# Designing a minibinder against a DUF4440 domain protein

How do you cover exposed methionine and phenylalanine side chains when lysines and glutamates surround them? A binder here has to bury greasy surface without stranding the charges beside it. The target is a bacterial DUF4440 domain-containing protein, and the binder has 74 residues. All structures and binding outcomes here are computed, and none is measured.

Target sequence: METCIFFDHCEKDTQIVKQVKNLYKALKASDKEAIAKILADDPVWNVSPGFPYGGVYNGMAEIFGSFYSKLRNQFNSFGAMPETFIDGGDVVTVLGFYTFKSNKDNSTKFVRFSHTWKINGDGRIKGVWQVADTAQFIG

Starting binder: MPDVENMSAAELDAYLKQLVGANGINADLHDAYSPDDKDALIEYFRQRGNGAERRHFRRLRRQMRRHGTVPPAQ

The predicted pose of the binder on its target:
């Protein structure tokens, strides 16, 4: 049985936690149709200003055609590894880390993140407020 | 720590999934991890390990590279 090393209790998969897990799966698969069904209309990514291409992205075209497109072009590899999913009622906070390869020496870097997903009353995901440790990117 | 040298590609992947869950990383998403993600996960475990664990994770990465389930060395 897995034990959460940073929290007294690991919460069981609630419906909104499962929905957020499904979104991470769809994002990794680049399954735009699945993503569109999970997200609310006109979703918002609020990406930390110090993160690569940080800022606010409104709607599917900006999120996927701008933010994710630029991110994938910048790094040899870039991935997100969720660790903990915390049900906050109308939000889900996900703790984890990014992995990426440095373009200087191709070394693998690990950057801690927190993603807070806002869940609408209809169960669809309105967007994410993202914080990450940007020190690895400033140099 | 099991002997990874005789594991099939499927056994190695199942072992990595077990390690992911045992170390607090969400295992439900394992089937969605790319070969690059898996390589990064092995490196994550290697960097956090003691001397014996670091040697073990080098062997695991080598075996997964031989089967083509993670990318080759730089």
């Amino acid at each position: 049985m897995e034990t959460c090393i940073f929290f007294d209790h690991c919460e069981k998969d609630t419906q909104i936690v499962k929905q957020v897990k499904n979104l991470y799966k769809a994002l990794k698969a680049s399954d735009k149709e699945a993503i569109a069904k999970i997200l609310a209309d006109d979703p918002v990514w609020n990406v930390s200003p110090g993160f690569p291409y940080g800022g606010v992205y409104n709607g599917m075209a900006e999120i996927f055609g701008s933010f994710y497109s630029k991110l994938r072009n910048q790094f040899n590899s870039f991935g997100a590894m969720p660790e903990t999913f915390i049900d906050g009622g109308d939000v889900v906070t996900v703790l984890g880390f990014y992995t990426f390869k440095s373009n200087k020496d191709n070394s693998t870097k690990f950057v801690r993140f927190s993603h807070t997903w806002k869940i609408n009353g209809d169960g669809r995901i309105k967007g994410v407020w993202q914080v990450a440790d940007t020190a690895q990117f400033i140099g | 720590m099991p002997d990874v040298e005789n594991m099939s590609a499927a056994e190695l992947d199942a072992y990595l999934k077990q390690l992911v869950g045992a170390n607090g990383i969400n295992a439900d998403l394992h089937d969605a991890y790319s070969p690059d993600d898996k390589d990064a996960l092995i490196e994550y475990f290697r960097q956090r390990g003691n001397g014996a664990e670091r040697r073990h994770f080098r062997r695991l990465r080598r075996q997964m590279r031989r089967h083509g389930t993670v990318p080759p060395a730089q």

In the starting model, the binder's helix 2 meets a lysine-rich target helix, while its helix 3 lies across strands bearing target M81, F97 and F110. Each variant is compared with the reference, meaning the best design so far. Edits are always in the binder, and target residues are identified as such.

## 1. D37T, A40G, Q47R

Predicted binding after D37T, A40G and Q47R is much weaker. In helix 3 of the reference, D37 pairs with target K28 and touches target M81, while A40 and Q47 meet target T99 and F110. The variant has no reliable docked model. Losing a salt bridge and putting glycine in a helix are both plausible costs.

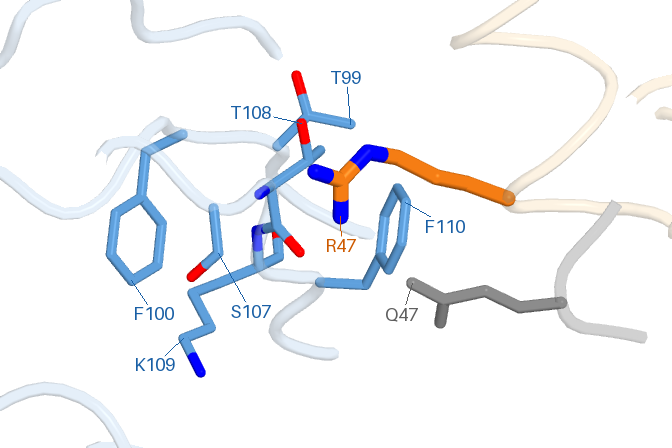
Q47R, overlaid on the earlier design's pose near target T108 and F110, with the old side chain gray, the new one orange and target residues blue. Only one of the repeated predictions is pictured each time, with dashes for its possible hydrogen bonds; the text follows the consensus of the predictions, so the two can differ.

## 2. A22R, L41Y

The predicted consequence of A22R and L41Y is weakened binding. R22, in helix 1, finds no lasting partner. Y41, in helix 3, keeps target M81 and reaches target F97, but the binder repositions. Y44 gains a hydrogen bond to target E83, while I25 and N26 lose their hold, including N26's backbone hydrogen bond to target P82. The larger ring may pry that loop away.

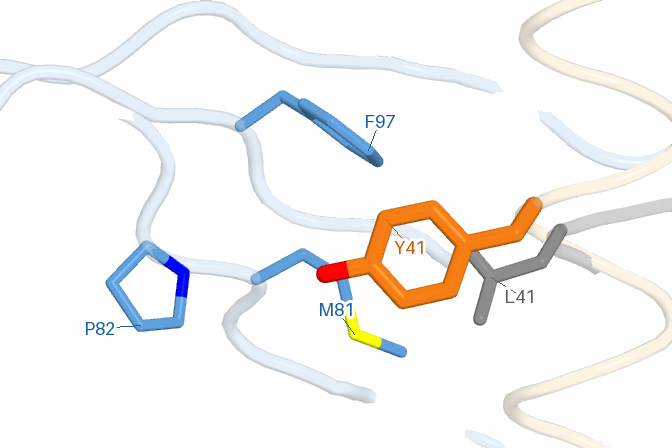
L41Y beside target M81, P82 and F97.

## 3. D39Y, Y44I, Q47W

Consider D39Y, Y44I and Q47W. Relative to the reference, predicted affinity is sharply lowered, and the binder's placement becomes uncertain. These helix 3 edits remove the charge that pairs with target K101, take away the ring covering target F97 and F110, and add bulk beside the latter. Any of them could matter.

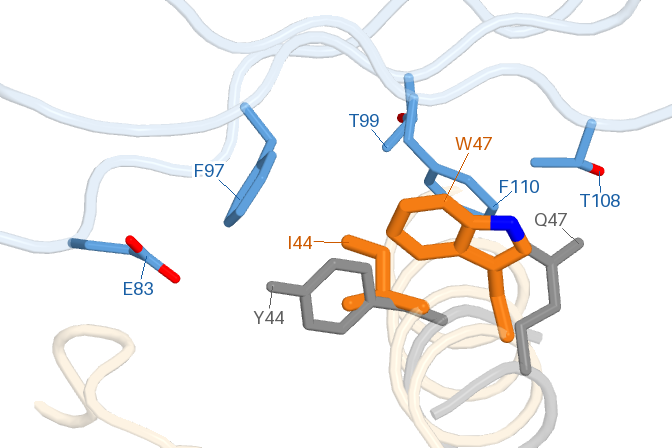
Y44I and Q47W near target F97, T108 and F110.

## 4. A22V, Y33H, Y44W

One would expect the A22V, Y33H, Y44W variant to bind much more weakly than the reference. A22 only grazes the target, but loop residue Y33 rests against target K28 and M81. Histidine offers less nonpolar surface there, and tryptophan may be too big for position 44. With no dependable pose, both are guesses.

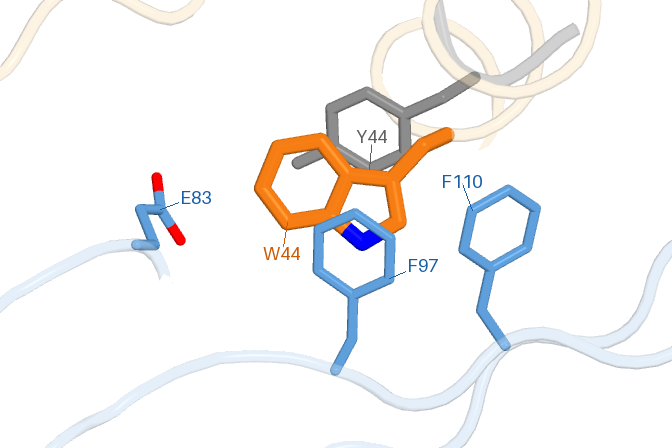
Y44W beside target E83, F97 and F110.

## 5. E43Q, R48A

In the prediction, E43Q with R48A appears to compromise binding, and the docking becomes unreliable. Both sit in helix 3, where E43 lies against target T108 and F110 and R48 has no persistent partner. Glutamine is nearly glutamate's shape, so those contacts don't explain the loss.

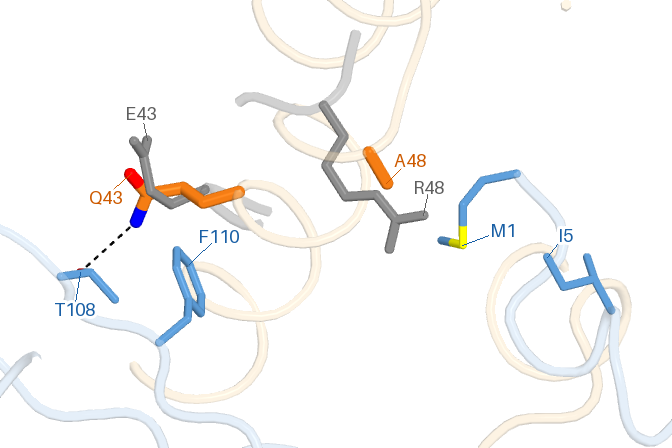
E43Q and R48A with target M1, I5, T108 and F110.

## 6. L29D, D36S, Y44I

Within the binder, L29D, D36S and Y44I greatly decrease predicted affinity, leaving no trustworthy pose. L29, in helix 2, nestles among target K21, Y24, K25 and P82, where a partly buried carboxylate would probably be costly. The variant also shortens the side chain touching target S77 and again removes the Y44 ring.

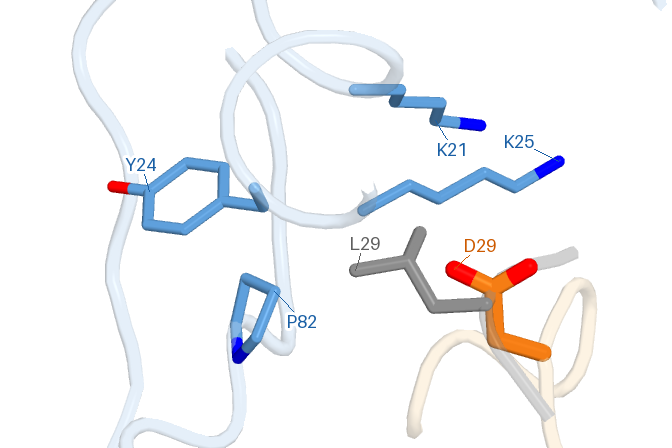
L29D among target K21, Y24, K25 and P82.

## 7. L29F, Y33D

Modelled binding after L29F and Y33D is much weaker, again without a settled pose. Phenylalanine keeps position 29 hydrophobic but may not fit leucine's niche, while aspartate at 33 replaces a ring next to target M81 with a charge. Their effects can't be separated.

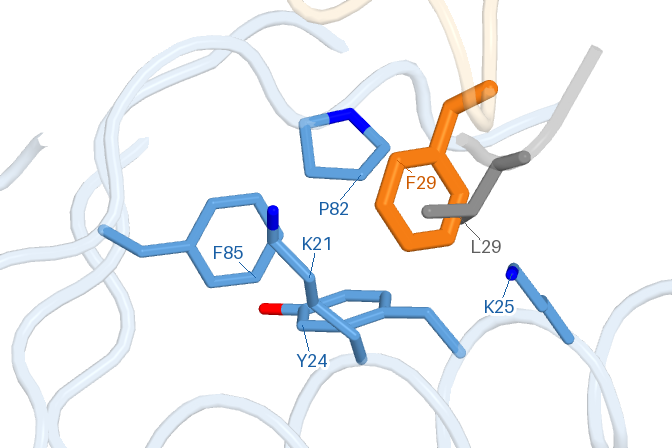
L29F among target K21, Y24, K25, P82 and F85.

## 8. N26F, A32Y

The predicted consequence of N26F and A32Y is greatly strengthened binding, so this becomes the reference. Loop residue F26 retains the backbone hydrogen bond to target P82 and the contact with target F85, and adds target K21, K25 and P82 as packing partners. In helix 2, A32 touches only target K28, whereas Y32 spans target K25, K28 and A29.

Lysine has a long hydrocarbon stem, and laying rings against those stems plausibly explains the pair's gain. Meanwhile, D28 loses both its salt bridge to target K21 and its unfavorable closeness to target D13, and Y33 leaves target K28.

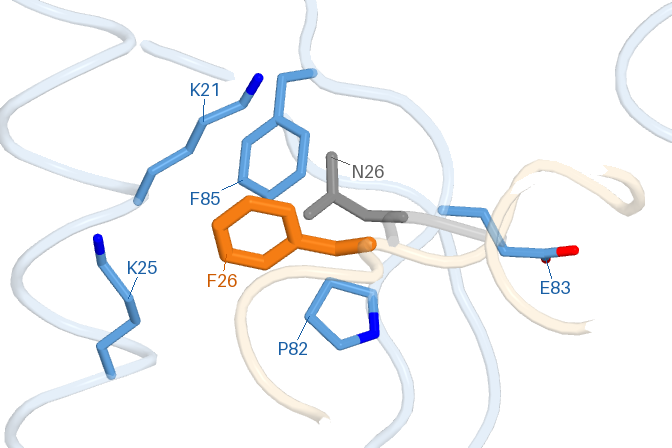
N26F beside target K21, K25, P82 and F85.

## 9. Q47R, T69L

Consider Q47R with T69L. Predicted affinity is neither clearly raised nor lowered, and neither edit is kept. R47 stays on target F110 and adds a hydrogen bond to the backbone of target T108, while loop position 69 remains off the interface. An exposed hydrogen bond may gain little over one to water.

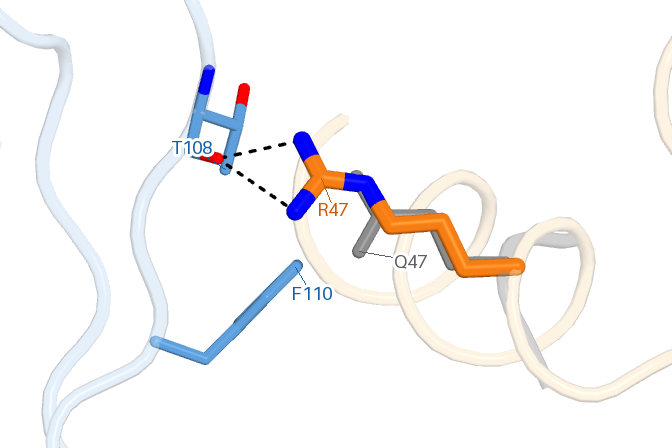
Q47R beside target T108 and F110.

## 10. A10E, H30F

One would expect the A10E, H30F variant to bind more tightly, and it becomes the reference. Neither position, in helices 1 and 2 respectively, has a lasting target contact before or after, and F26 even loses target K25. The contacts don't explain this gain, though an effect on the binder's own fold is possible.

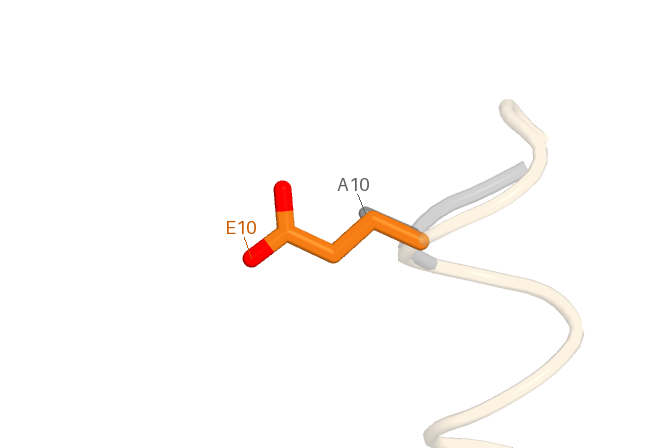
A10E, with no target residue close enough to draw.

## 11. D13N, T69L

In the model, D13N with T69L appears to be neutral, and the reference stands. Binder positions 13, in helix 1, and 69 stay off the interface, so removing a charge and adding a greasy side chain presumably change little that the target sees.

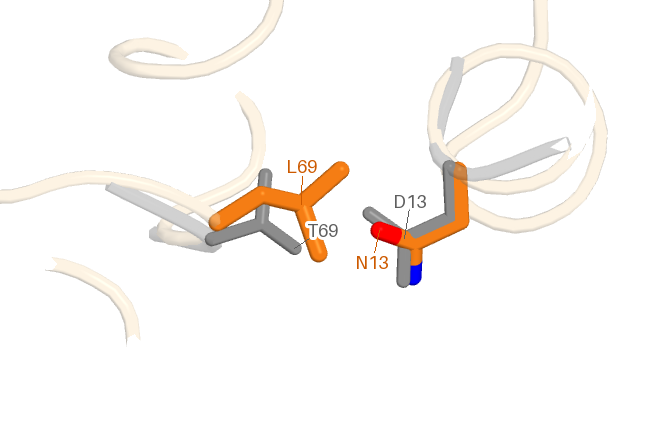
D13N and T69L, with no target residue within drawing range.

## 12. F26D, D36E

The F26D and D36E changes leave predicted affinity about the same and are not kept. D26 trades ring packing for a salt bridge to target K21, preserving the backbone bond to target P82 and contact with target F85. E36 still touches target S77. D28 regains target K21 along with the repulsion from target D13, and L29 swaps target K28 for K21. Charge pairing may compensate for the lost ring.

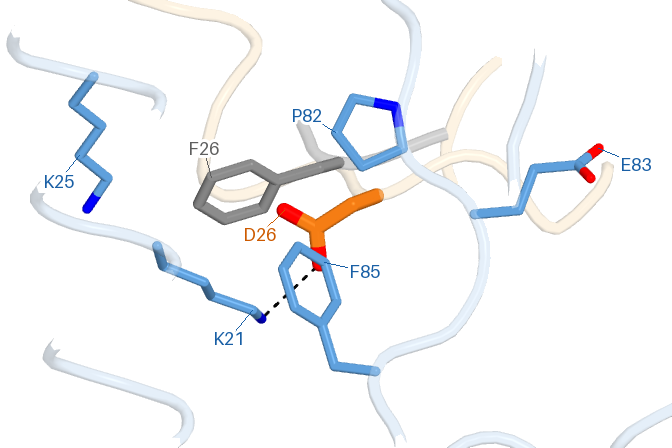
F26D beside target K21, K25, P82 and F85.

## 13. G21A, Q47R

Predicted binding after G21A and Q47R is about the same, so the reference stays. A21, in helix 1, makes no lasting target contact. R47 again bonds to the backbone of target T108, while E43 loses that residue and L29 loses target K28. Arginine here looks tolerated, which shifts suspicion in variant 1 toward D37T and A40G.

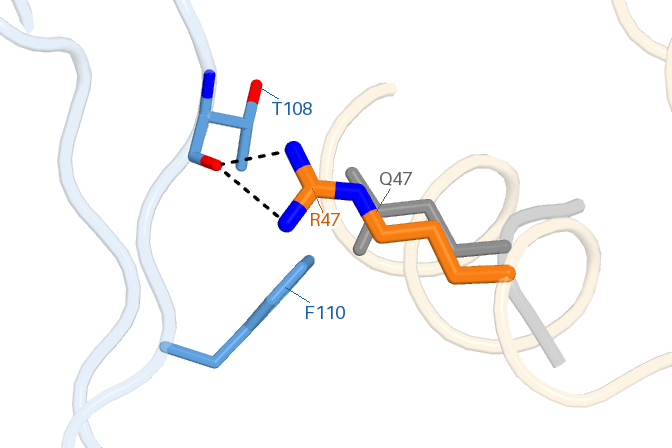
Q47R near target T108 and F110.

## 14. E43F, Y44H

The predicted consequence of E43F and Y44H is weakened binding. F43 still meets target T108 and F110, and H44 still meets target F97 and F110. D36 gains a salt bridge to target K101, but Q47 loses target F110. The smaller, more polar histidine may cover this aromatic patch poorly, although F43 could also be responsible.

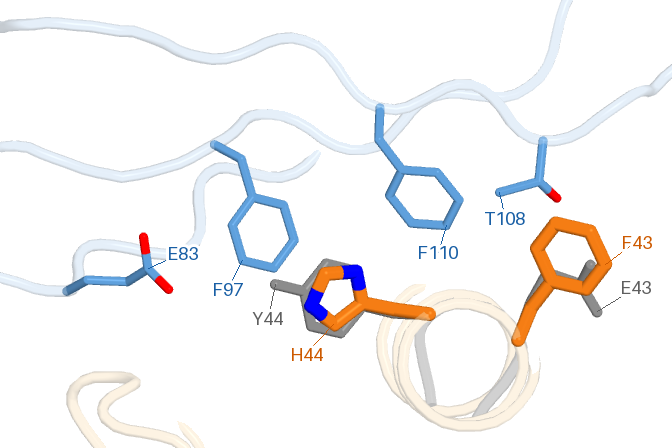
Y44H and E43F near target F97, T108 and F110.

## 15. N23Y, I25V, D36E

Consider N23Y, I25V and D36E. Relative to the reference, predicted affinity is lowered. Y23, in helix 1, exchanges a glancing contact with target E83 for target M1, while V25 and E36 keep target F97 and S77. F26 regains target K25 and Y44 bonds to target E83, but E43 loses target T108. Valine may cover target F97 less fully, though the cause is unclear.

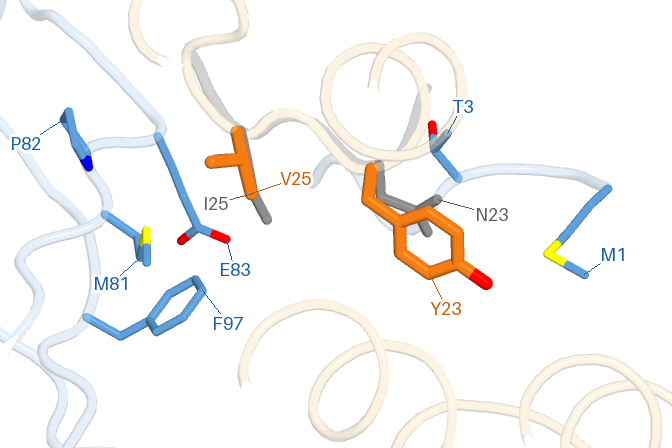
I25V and N23Y near target M1, E83 and F97.

## 16. L41Q, E43D, Q74E

One would expect the L41Q, E43D, Q74E variant to bind much more weakly. Polar Q41 only brushes target M81, which D37 also loses. The shorter D43 hydrogen-bonds to target T108 but no longer reaches target F110. Terminal position 74 stays marginal, F26 regains target K25, and R61 approaches the like charge of target K101. Uncovering hydrophobic surface is the likeliest cost.

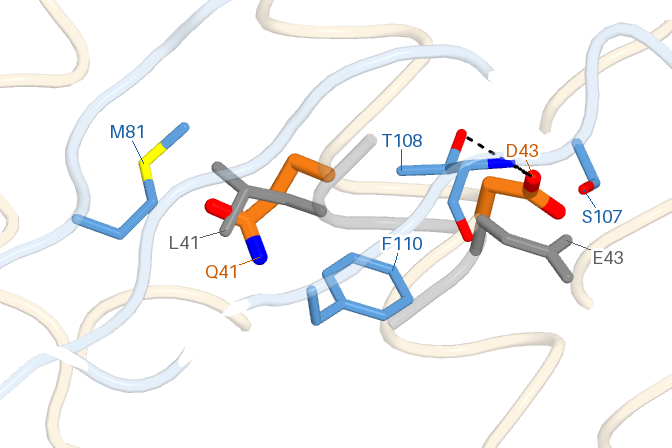
E43D and L41Q near target M81, T108 and F110.

## 17. F26H, D39E

By the prediction, F26H with D39E appears to compromise binding severely. E39 preserves the salt bridge to target K101. H26, however, only skims target P82 and E83, losing the backbone bond and the contact with target F85 that asparagine, phenylalanine and aspartate can each make. That makes it the stronger suspect.

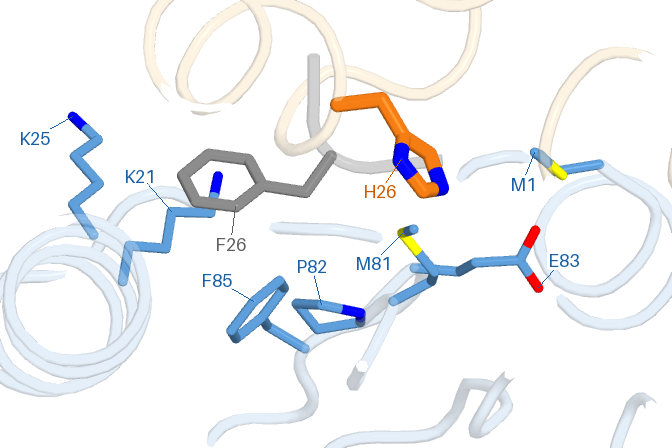
F26H near target K21, P82, E83 and F85.

## 18. G21A, Y33M, Q47E

Together, G21A, Y33M and Q47E increase predicted affinity, and all are kept. A21 remains off the interface. M33 touches only target M81, where Y33 in this reference also reaches target K28. E47 stays against target F110, and F26 recovers target K25. Flexible methionine may fit better, or glutamate may suit the lysine-rich surroundings, but no edit is isolated.

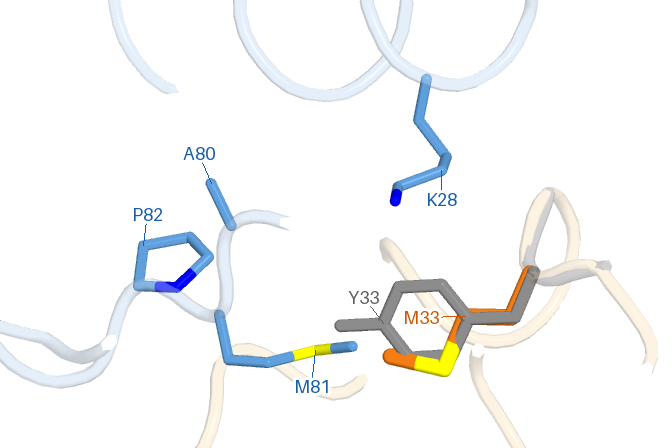
Y33M beside target K28, A80, M81 and P82.

## What this target wants from a binder

Variant 18 is the best overall, with a confidently modelled interface and predicted binding far stronger than at the start. It carries A10E, G21A, N26F, H30F, A32Y, Y33M and Q47E.

Final binder: MPDVENMSAEELDAYLKQLVAANGIFADLFDYMSPDDKDALIEYFRERGNGAERRHFRRLRRQMRRHGTVPPAQ

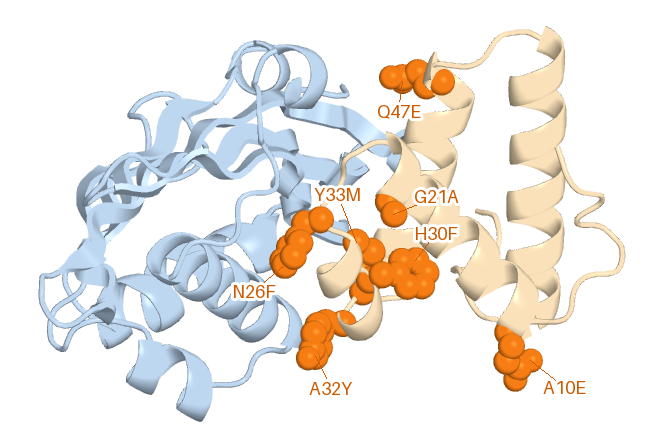
The final complex, with the target pale blue, the binder pale orange and side chains that differ from the start as orange spheres.

Along the target helix, the predictions favor leucine at binder position 29 and rings at 26 and 32 against the lysine stems. Aspartate also looks workable at 26, where the common thread is a backbone hydrogen bond to target P82 and contact with target F85.

Over the strands, they favor hydrophobic cover: M33 and L41 on target M81, I25 on target F97, and Y44 across target F97 and F110. E43 and E47 also lie against target F110, and A40 against target T99. At the edges, D37 and D39 pair with target K28 and K101.

Since edits always come in groups, the warnings are provisional. The predictions disfavor variants that replace L29, L41, E43 or Y44, put histidine at 26 or 33 or aspartate at 33, or remove the acids at 37 and 39. An extra hydrogen bond is no guarantee of improvement, especially if existing packing is lost.